# Side-chain swaps in a minibinder against a protein adenylyltransferase

The target is a protein adenylyltransferase from Pseudomonadota, possibly a single domain of it. Its site is a mostly helical surface where hydrophobic side chains lie among charged ones, many of them acidic.

Target sequence: MIDKYGVSHDPDCYPNTSVLINRLSITDEDTLALAERDFTKVRAEHFEPEFEQFNLQYLCKIHFTLFQDLYRWAGKIRSVDITKGQTRFCHVHNIERETERLFIQLNNDNLLRNLPFDAFIKRISHYYCELNVIHPFREGNGRVQRIFFEILAINAGYEICWEGINLKEWVDANQAGYFGDLHPLEKLFERITVYIDVQQGYKEHWTDSPR

Starting minibinder, 63 residues: MFMTFRQLAERVGNPEALDRFLRENGLSLDDDLELLSETTDVSGNRVFIYMAKDKFRALTVPP

Modelled complex:
Amino acid sequence: MIDKYGVSHDPDCYPNTSVLINRLSITDEDTLALAERDFTKVRAEHFEPEFEQFNLQYLCKIHFTLFQDLYRWAGKIRSVDITKGQTRFCHVHNIERETERLFIQLNNDNLLRNLPFDAFIKRISHYYCELNVIHPFREGNGRVQRIFFEILAINAGYEICWEGINLKEWVDANQAGYFGDLHPLEKLFERITVYIDVQQGYKEHWTDSPR
Amino acid sequence: MFMTFRQLAERVGNPEALDRFLRENGLSLDDDLELLSETTDVSGNRVFIYMAKDKFRALTVPP
Repeated sequence: MIDKYGVSHDPDCYPNTSVLINRLSITDEDTLALAERDFTKVRAEHFEPEFEQFNLQYLCKIHFTLFQDLYRWAGKIRSVDITKGQTRFCHVHNIERETERLFIQLNNDNLLRNLPFDAFIKRISHYYCELNVIHPFREGNGRVQRIFFEILAINAGYEICWEGINLKEWVDANQAGYFGDLHPLEKLFERITVYIDVQQGYKEHWTDSPR
Repeated sequence: MFMTFRQLAERVGNPEALDRFLRENGLSLDDDLELLSETTDVSGNRVFIYMAKDKFRALTVPP
């Protein structure tokens, strides 16, 4: 197994494995995945959302909350370049700058508040895709990003219900967005996003995020 | 699934492994835990993934 430097060992993994070094000393990949699912679910259920800061610091706080029991690097942006298939993510030297620029833009867009449904869908799809292209963390990007945008959506008067999505369809839509075509992702967000009753939506849907 | 470590000891069937684990982690048989998952790793070890005293832990028991 060779990382991007032609070395057979990833410094974030136990020697000669693809298993991330962790606080529990779990060296079995399936066991670590099970622990990660269990711990992050419990931590997500007790996370108290904040609606006053949508920035890199808050994104890192979400990551720390979810992964603090598993990884010593929880809450920190990655220090190695990563890829997934044909997808090359933001270079480590640019993560902080590009993420901060994106969130400044988001704040200048009034955190997507006061938008009619169709406009909200187009704008959240854009920001979701852009953050996914950056991929700031070594692992856990999907879960953290979904929580961040759930909170953003609630603050803007909308609820995202992830349970109606087929995994392959979701992966394909995000890949299309990476290559410049947002229409698949917009169609998915349109299907899973609804206007919320302010008294109801915040508490009932915060903890429903899929992995 | 909520239980005590005494109940977990019955489930594990290896009291020496559990007793050492409890001492090393500052736990007692009467402490409560929430068992989150039980699995078997590739080496055949049984792994109990749980929460106790607001900390997440794993107990690995050799076959």

Every structure and binding outcome here is a computer prediction, not a measurement.

At the start, the binder's second, third and fourth strands cover the target's L34, A35, D38, F39 and V42, reaching D28 at one end and R43 and D69 at the other. Each mutant is made from the working design, the best so far, and compared with it.

## I49W and M51I

What happens when I49W and M51I are made together in the binder's third strand?

The pair is predicted to impair binding. Binder I49 rests on the target's L34, A35 and F39, while M51 only grazes target V42. The mutant has no reliable bound position. Tryptophan may be too bulky here, but the two swaps' effects cannot be separated.

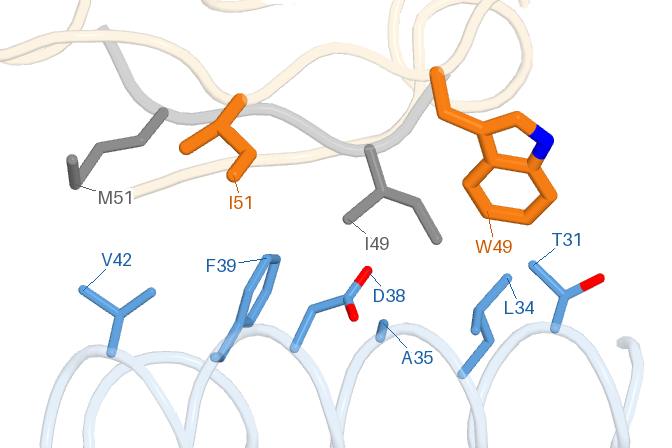
I49W and M51I are overlaid on the earlier pose, with old side chains gray, new ones orange, and target residues including L34, A35, F39 and V42 blue. Each close-up shows one of several predicted models, with close polar atoms joined by dashes; the text follows the consensus of the predictions, so the two can differ.

## S37M

How does S37M, in the second strand, fare?

This swap is predicted to impair binding. Serine lies against target L34 and hydrogen-bonds to target D38. Methionine's side chain cannot donate that bond, which may be why the mutant's placement is uncertain.

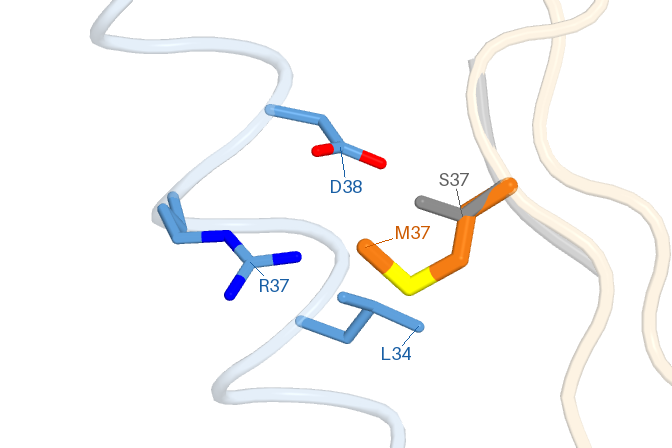
S37M is laid onto the earlier pose beside target L34, R37 and D38.

## Y50M and R57Y

What comes of pairing Y50M in the third strand with R57Y in the fourth?

Together they are predicted to improve binding greatly, and both enter the working design. Before and after, binder position 50 only brushes target F39, and position 57 only brushes target L24 and F39. These contacts do not explain the gain, and neither swap can be credited alone.

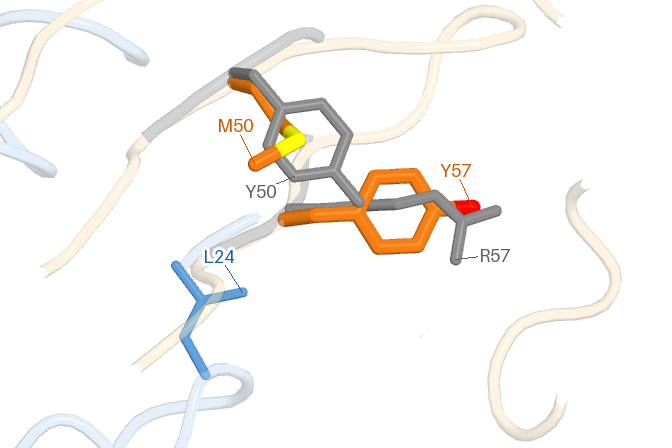
R57Y and Y50M are shown with target L24.

## L36N

What does L36N do in the second strand?

It is predicted to impair binding severely. Leucine sits against the target's D38 and F39, whereas the asparagine mutant cannot be placed with confidence. The two side chains are similar in size, so the loss of nonpolar surface beside F39 is a likely cause.

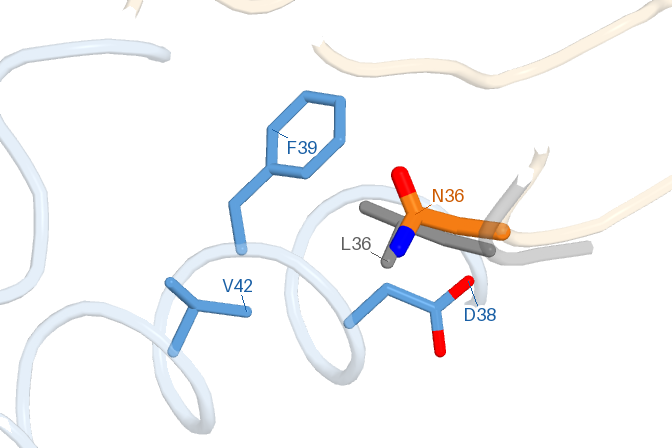
L36N appears with target D38, F39 and V42.

## D41R

How does reversing a second-strand charge with D41R affect the design?

The reversal is predicted to impair binding sharply. Binder D41 lies against target D28, so a positive charge might look attractive, yet no dependable complex emerges with arginine. The original contact does not account for this result.

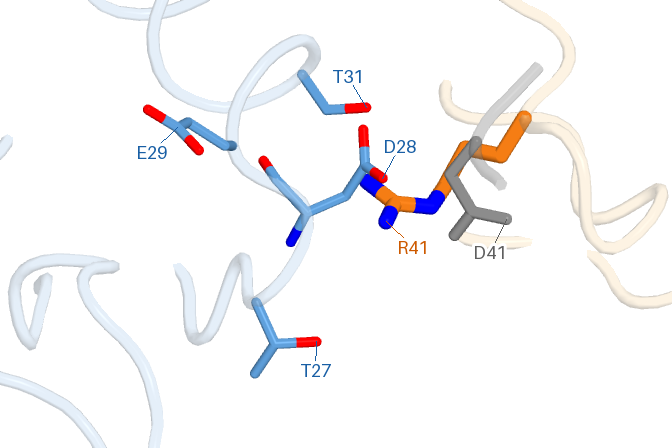
D41R is superimposed on the earlier pose near target T27, D28, E29 and T31.

## L36H and D54Y

What if L36H is combined with the loop swap D54Y?

A large impairment of binding is predicted. In the working design, L36 presses on target D38 and F39, and D54 scarcely reaches target R43. How the mutant sits is unclear, and this pair alone cannot show which swap is responsible.

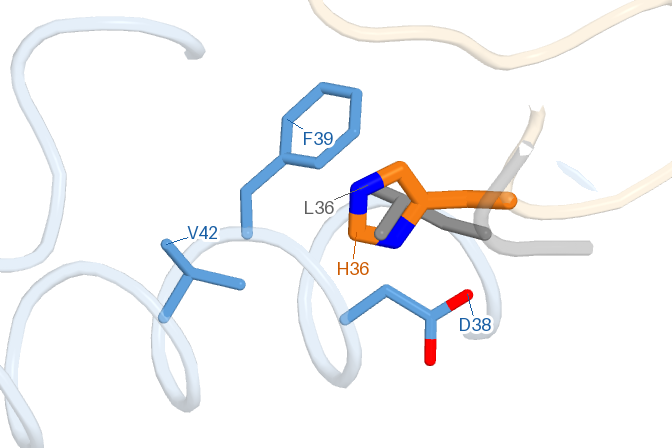
The L36H swap of this pair is drawn with target D38, F39 and V42.

## F56W

What is the effect of enlarging a fourth-strand ring with F56W?

The larger ring is predicted to impair binding strongly. Phenylalanine contacts the target's F39, V42 and D69, but with tryptophan the binder finds no convincing position. Space at this part of the site may be limited.

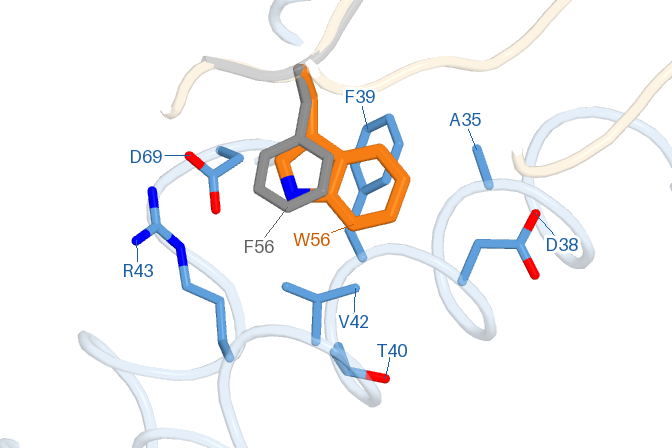
F56W is placed on the earlier pose among target residues including F39, V42, R43 and D69.

## F56V

And what does the smaller, branched side chain of F56V do?

Valine is predicted to impair binding. It keeps the contacts with target F39 and D69 but loses target V42, which binder L36 now touches. Valine may give up some of the ring's packing without gaining enough in return.

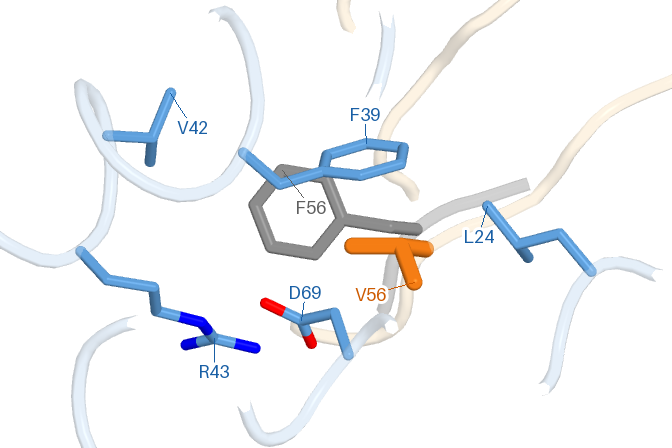
F56V is shown with target L24, F39, V42, R43 and D69.

## L36H

How does L36H behave by itself?

Alone, it is predicted to impair binding heavily, so it could account for the earlier result with D54Y. Where leucine lies firmly on target D38 and F39, histidine merely skims target D38 and V42. Binder S37 also loses its hydrogen bond to D38, although binder D54 gains a backbone hydrogen bond to target R43. The polar ring appears to disturb how the second strand is seated.

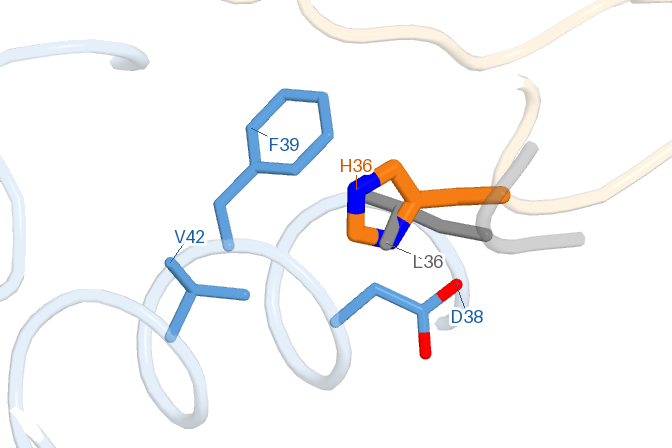
L36H is pictured beside target D38, F39 and V42.

## T39E and F56W

What follows when T39E, in the second strand, accompanies F56W?

This mutant is predicted to impair binding greatly. Binder T39 ordinarily leans on target L34, and F56 on target F39, V42 and D69, but the new complex is too uncertain to interpret. Since F56W alone causes a large predicted loss, little can be concluded about glutamate.

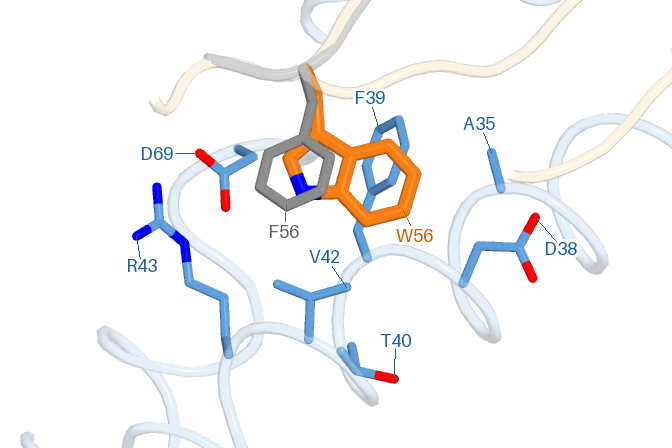
The F56W swap of this pair is overlaid on the earlier pose near target F39, V42, R43 and D69.

## D54Q

What happens when D54Q removes a charge from a binder loop?

Predicted binding is essentially unchanged, and the working design keeps aspartate. Both side chains make only glancing contact with target R43, which suggests that the charge matters little in this arrangement.

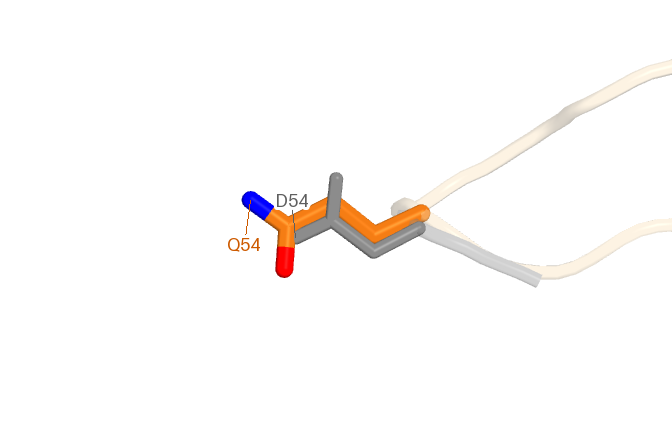
D54Q is shown with no target residue near enough to draw.

## I49Y

How does the third strand respond to I49Y?

Tyrosine is predicted to impair binding badly. Isoleucine fits against the nonpolar patch of target L34, A35 and F39, while the mutant lacks a trustworthy pose. A long ring tipped with a hydroxyl probably fits that patch poorly. The earlier mutant containing I49W is consistent with a size limit, though it carries a second swap.

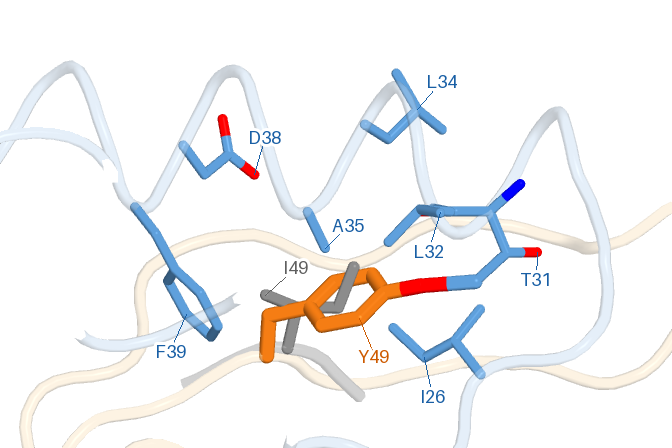
I49Y appears among target residues including T31, L34, A35 and F39.

## L36W

What does the large aromatic side chain of L36W bring?

It is predicted to impair binding by a wide margin. Leucine's contacts with target D38 and F39 give way to an ill-defined complex. Taken with asparagine and histidine, this suggests that the position needs leucine's size and shape as well as its nonpolar character.

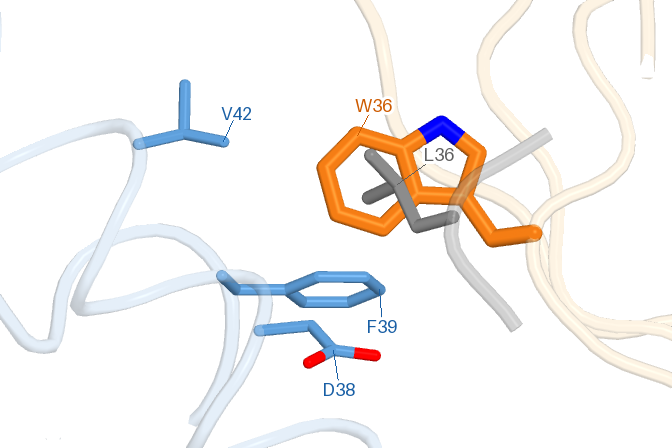
L36W is drawn next to target D38, F39 and V42.

## S37R

What results from adding a positive charge to the second strand with S37R?

The swap is predicted to impair binding. Arginine keeps serine's contact with target L34 and replaces the hydrogen bond to target D38 with a salt bridge. However, it also comes close to the target's own R37, and binder I49 loses contact with L34. Repulsion and lost packing plausibly outweigh the new bridge.

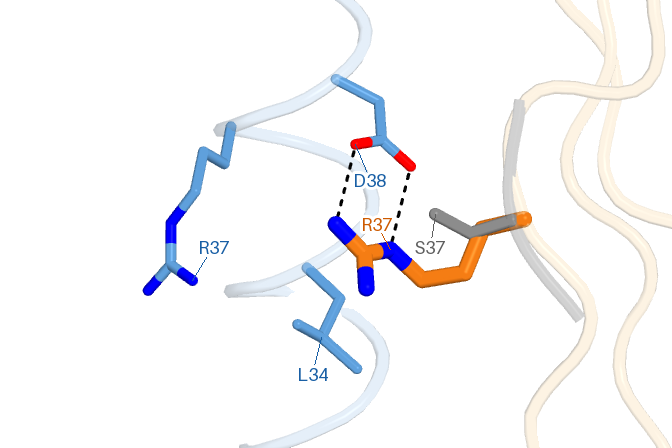
Binder swap S37R is shown with the target's L34, R37 and D38.

## V42K

What does V42K do in the loop after the binder's second strand?

Lysine is predicted to improve binding, and it joins the working design. The backbone hydrogen bond to target D28 survives, while valine's packing on D28 is exchanged for a salt bridge with target D30. A flexible, positive side chain seems well matched to this acidic edge.

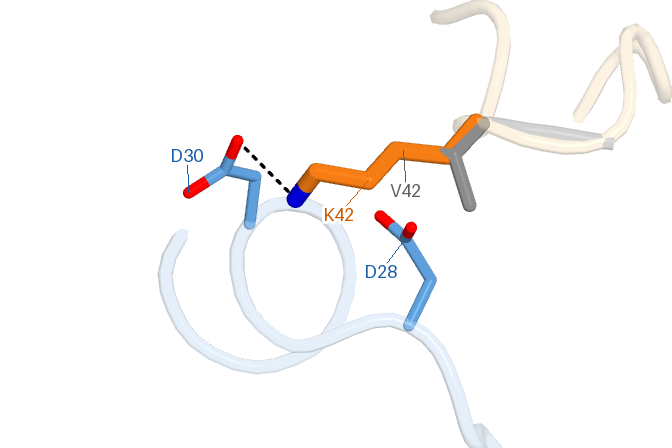
Binder swap V42K is pictured with target D28 and D30.

## F56G

What is the effect of F56G, which leaves this fourth-strand position without a side chain?

Glycine is predicted to improve binding greatly and is carried forward. The ring's packing on target F39, V42 and D69 disappears, and G56 makes a backbone hydrogen bond to D69. Binder M51 now settles on F39, and binder D54 gains a backbone hydrogen bond to target R43. Removing the side chain may permit a close backbone approach that phenylalanine, tryptophan and even valine obstruct.

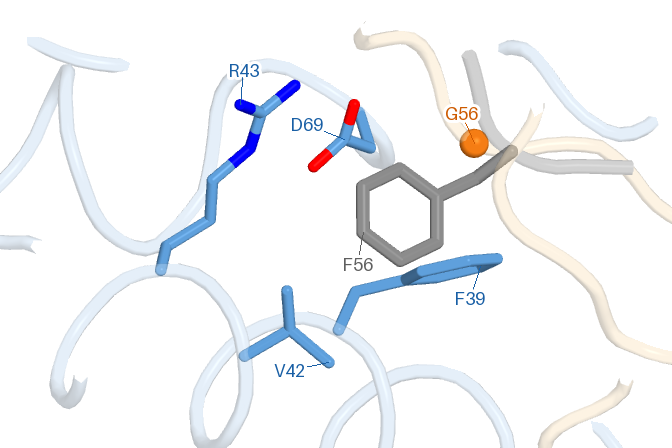
F56G is shown with target F39, V42, R43 and D69.

## The final design

The best design overall carries Y50M, R57Y, V42K and F56G. Together these swaps are predicted to improve binding greatly over the start, and the interface is modelled with confidence.

Final sequence: MFMTFRQLAERVGNPEALDRFLRENGLSLDDDLELLSETTDKSGNRVFIMMAKDKGYALTVPP

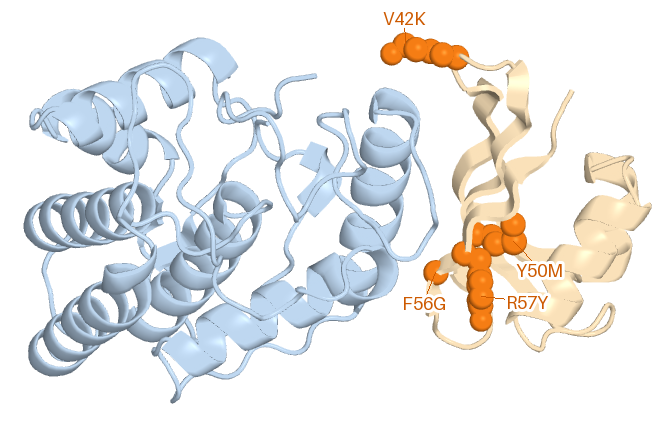
The whole final complex shows the target in pale blue and the binder in pale orange, with side chains that differ from the start as orange spheres.

## What this target wants from a binder

At the center, the predictions favor medium-sized aliphatic side chains: binder L36 against target D38, F39 and V42, and binder I49 against target L34, A35 and F39. Around them, the binder's T39, V47 and M51 touch target L34, T31 and F39 respectively, and its A58 touches target L24 and I26, although no mutant isolates their contributions.

For polar contacts, the predictions favor a small hydrogen-bond donor, serine, at binder position 37 facing target D38, and lysine at 42 reaching target D30. They prefer glycine at 56, with a backbone hydrogen bond to target D69. In that final arrangement, binder D54 forms both a backbone hydrogen bond and a salt bridge with target R43. Binder M50 and Y57 are favored as a pair, for reasons the contacts leave open.

The predictions argue against polar or bulky replacements at binder position 36, large rings at 49, methionine or arginine at 37, and tryptophan or valine at 56. They also disfavor arginine at 41, so on this acidic site a positive charge needs a suitable position as well as a nearby acid.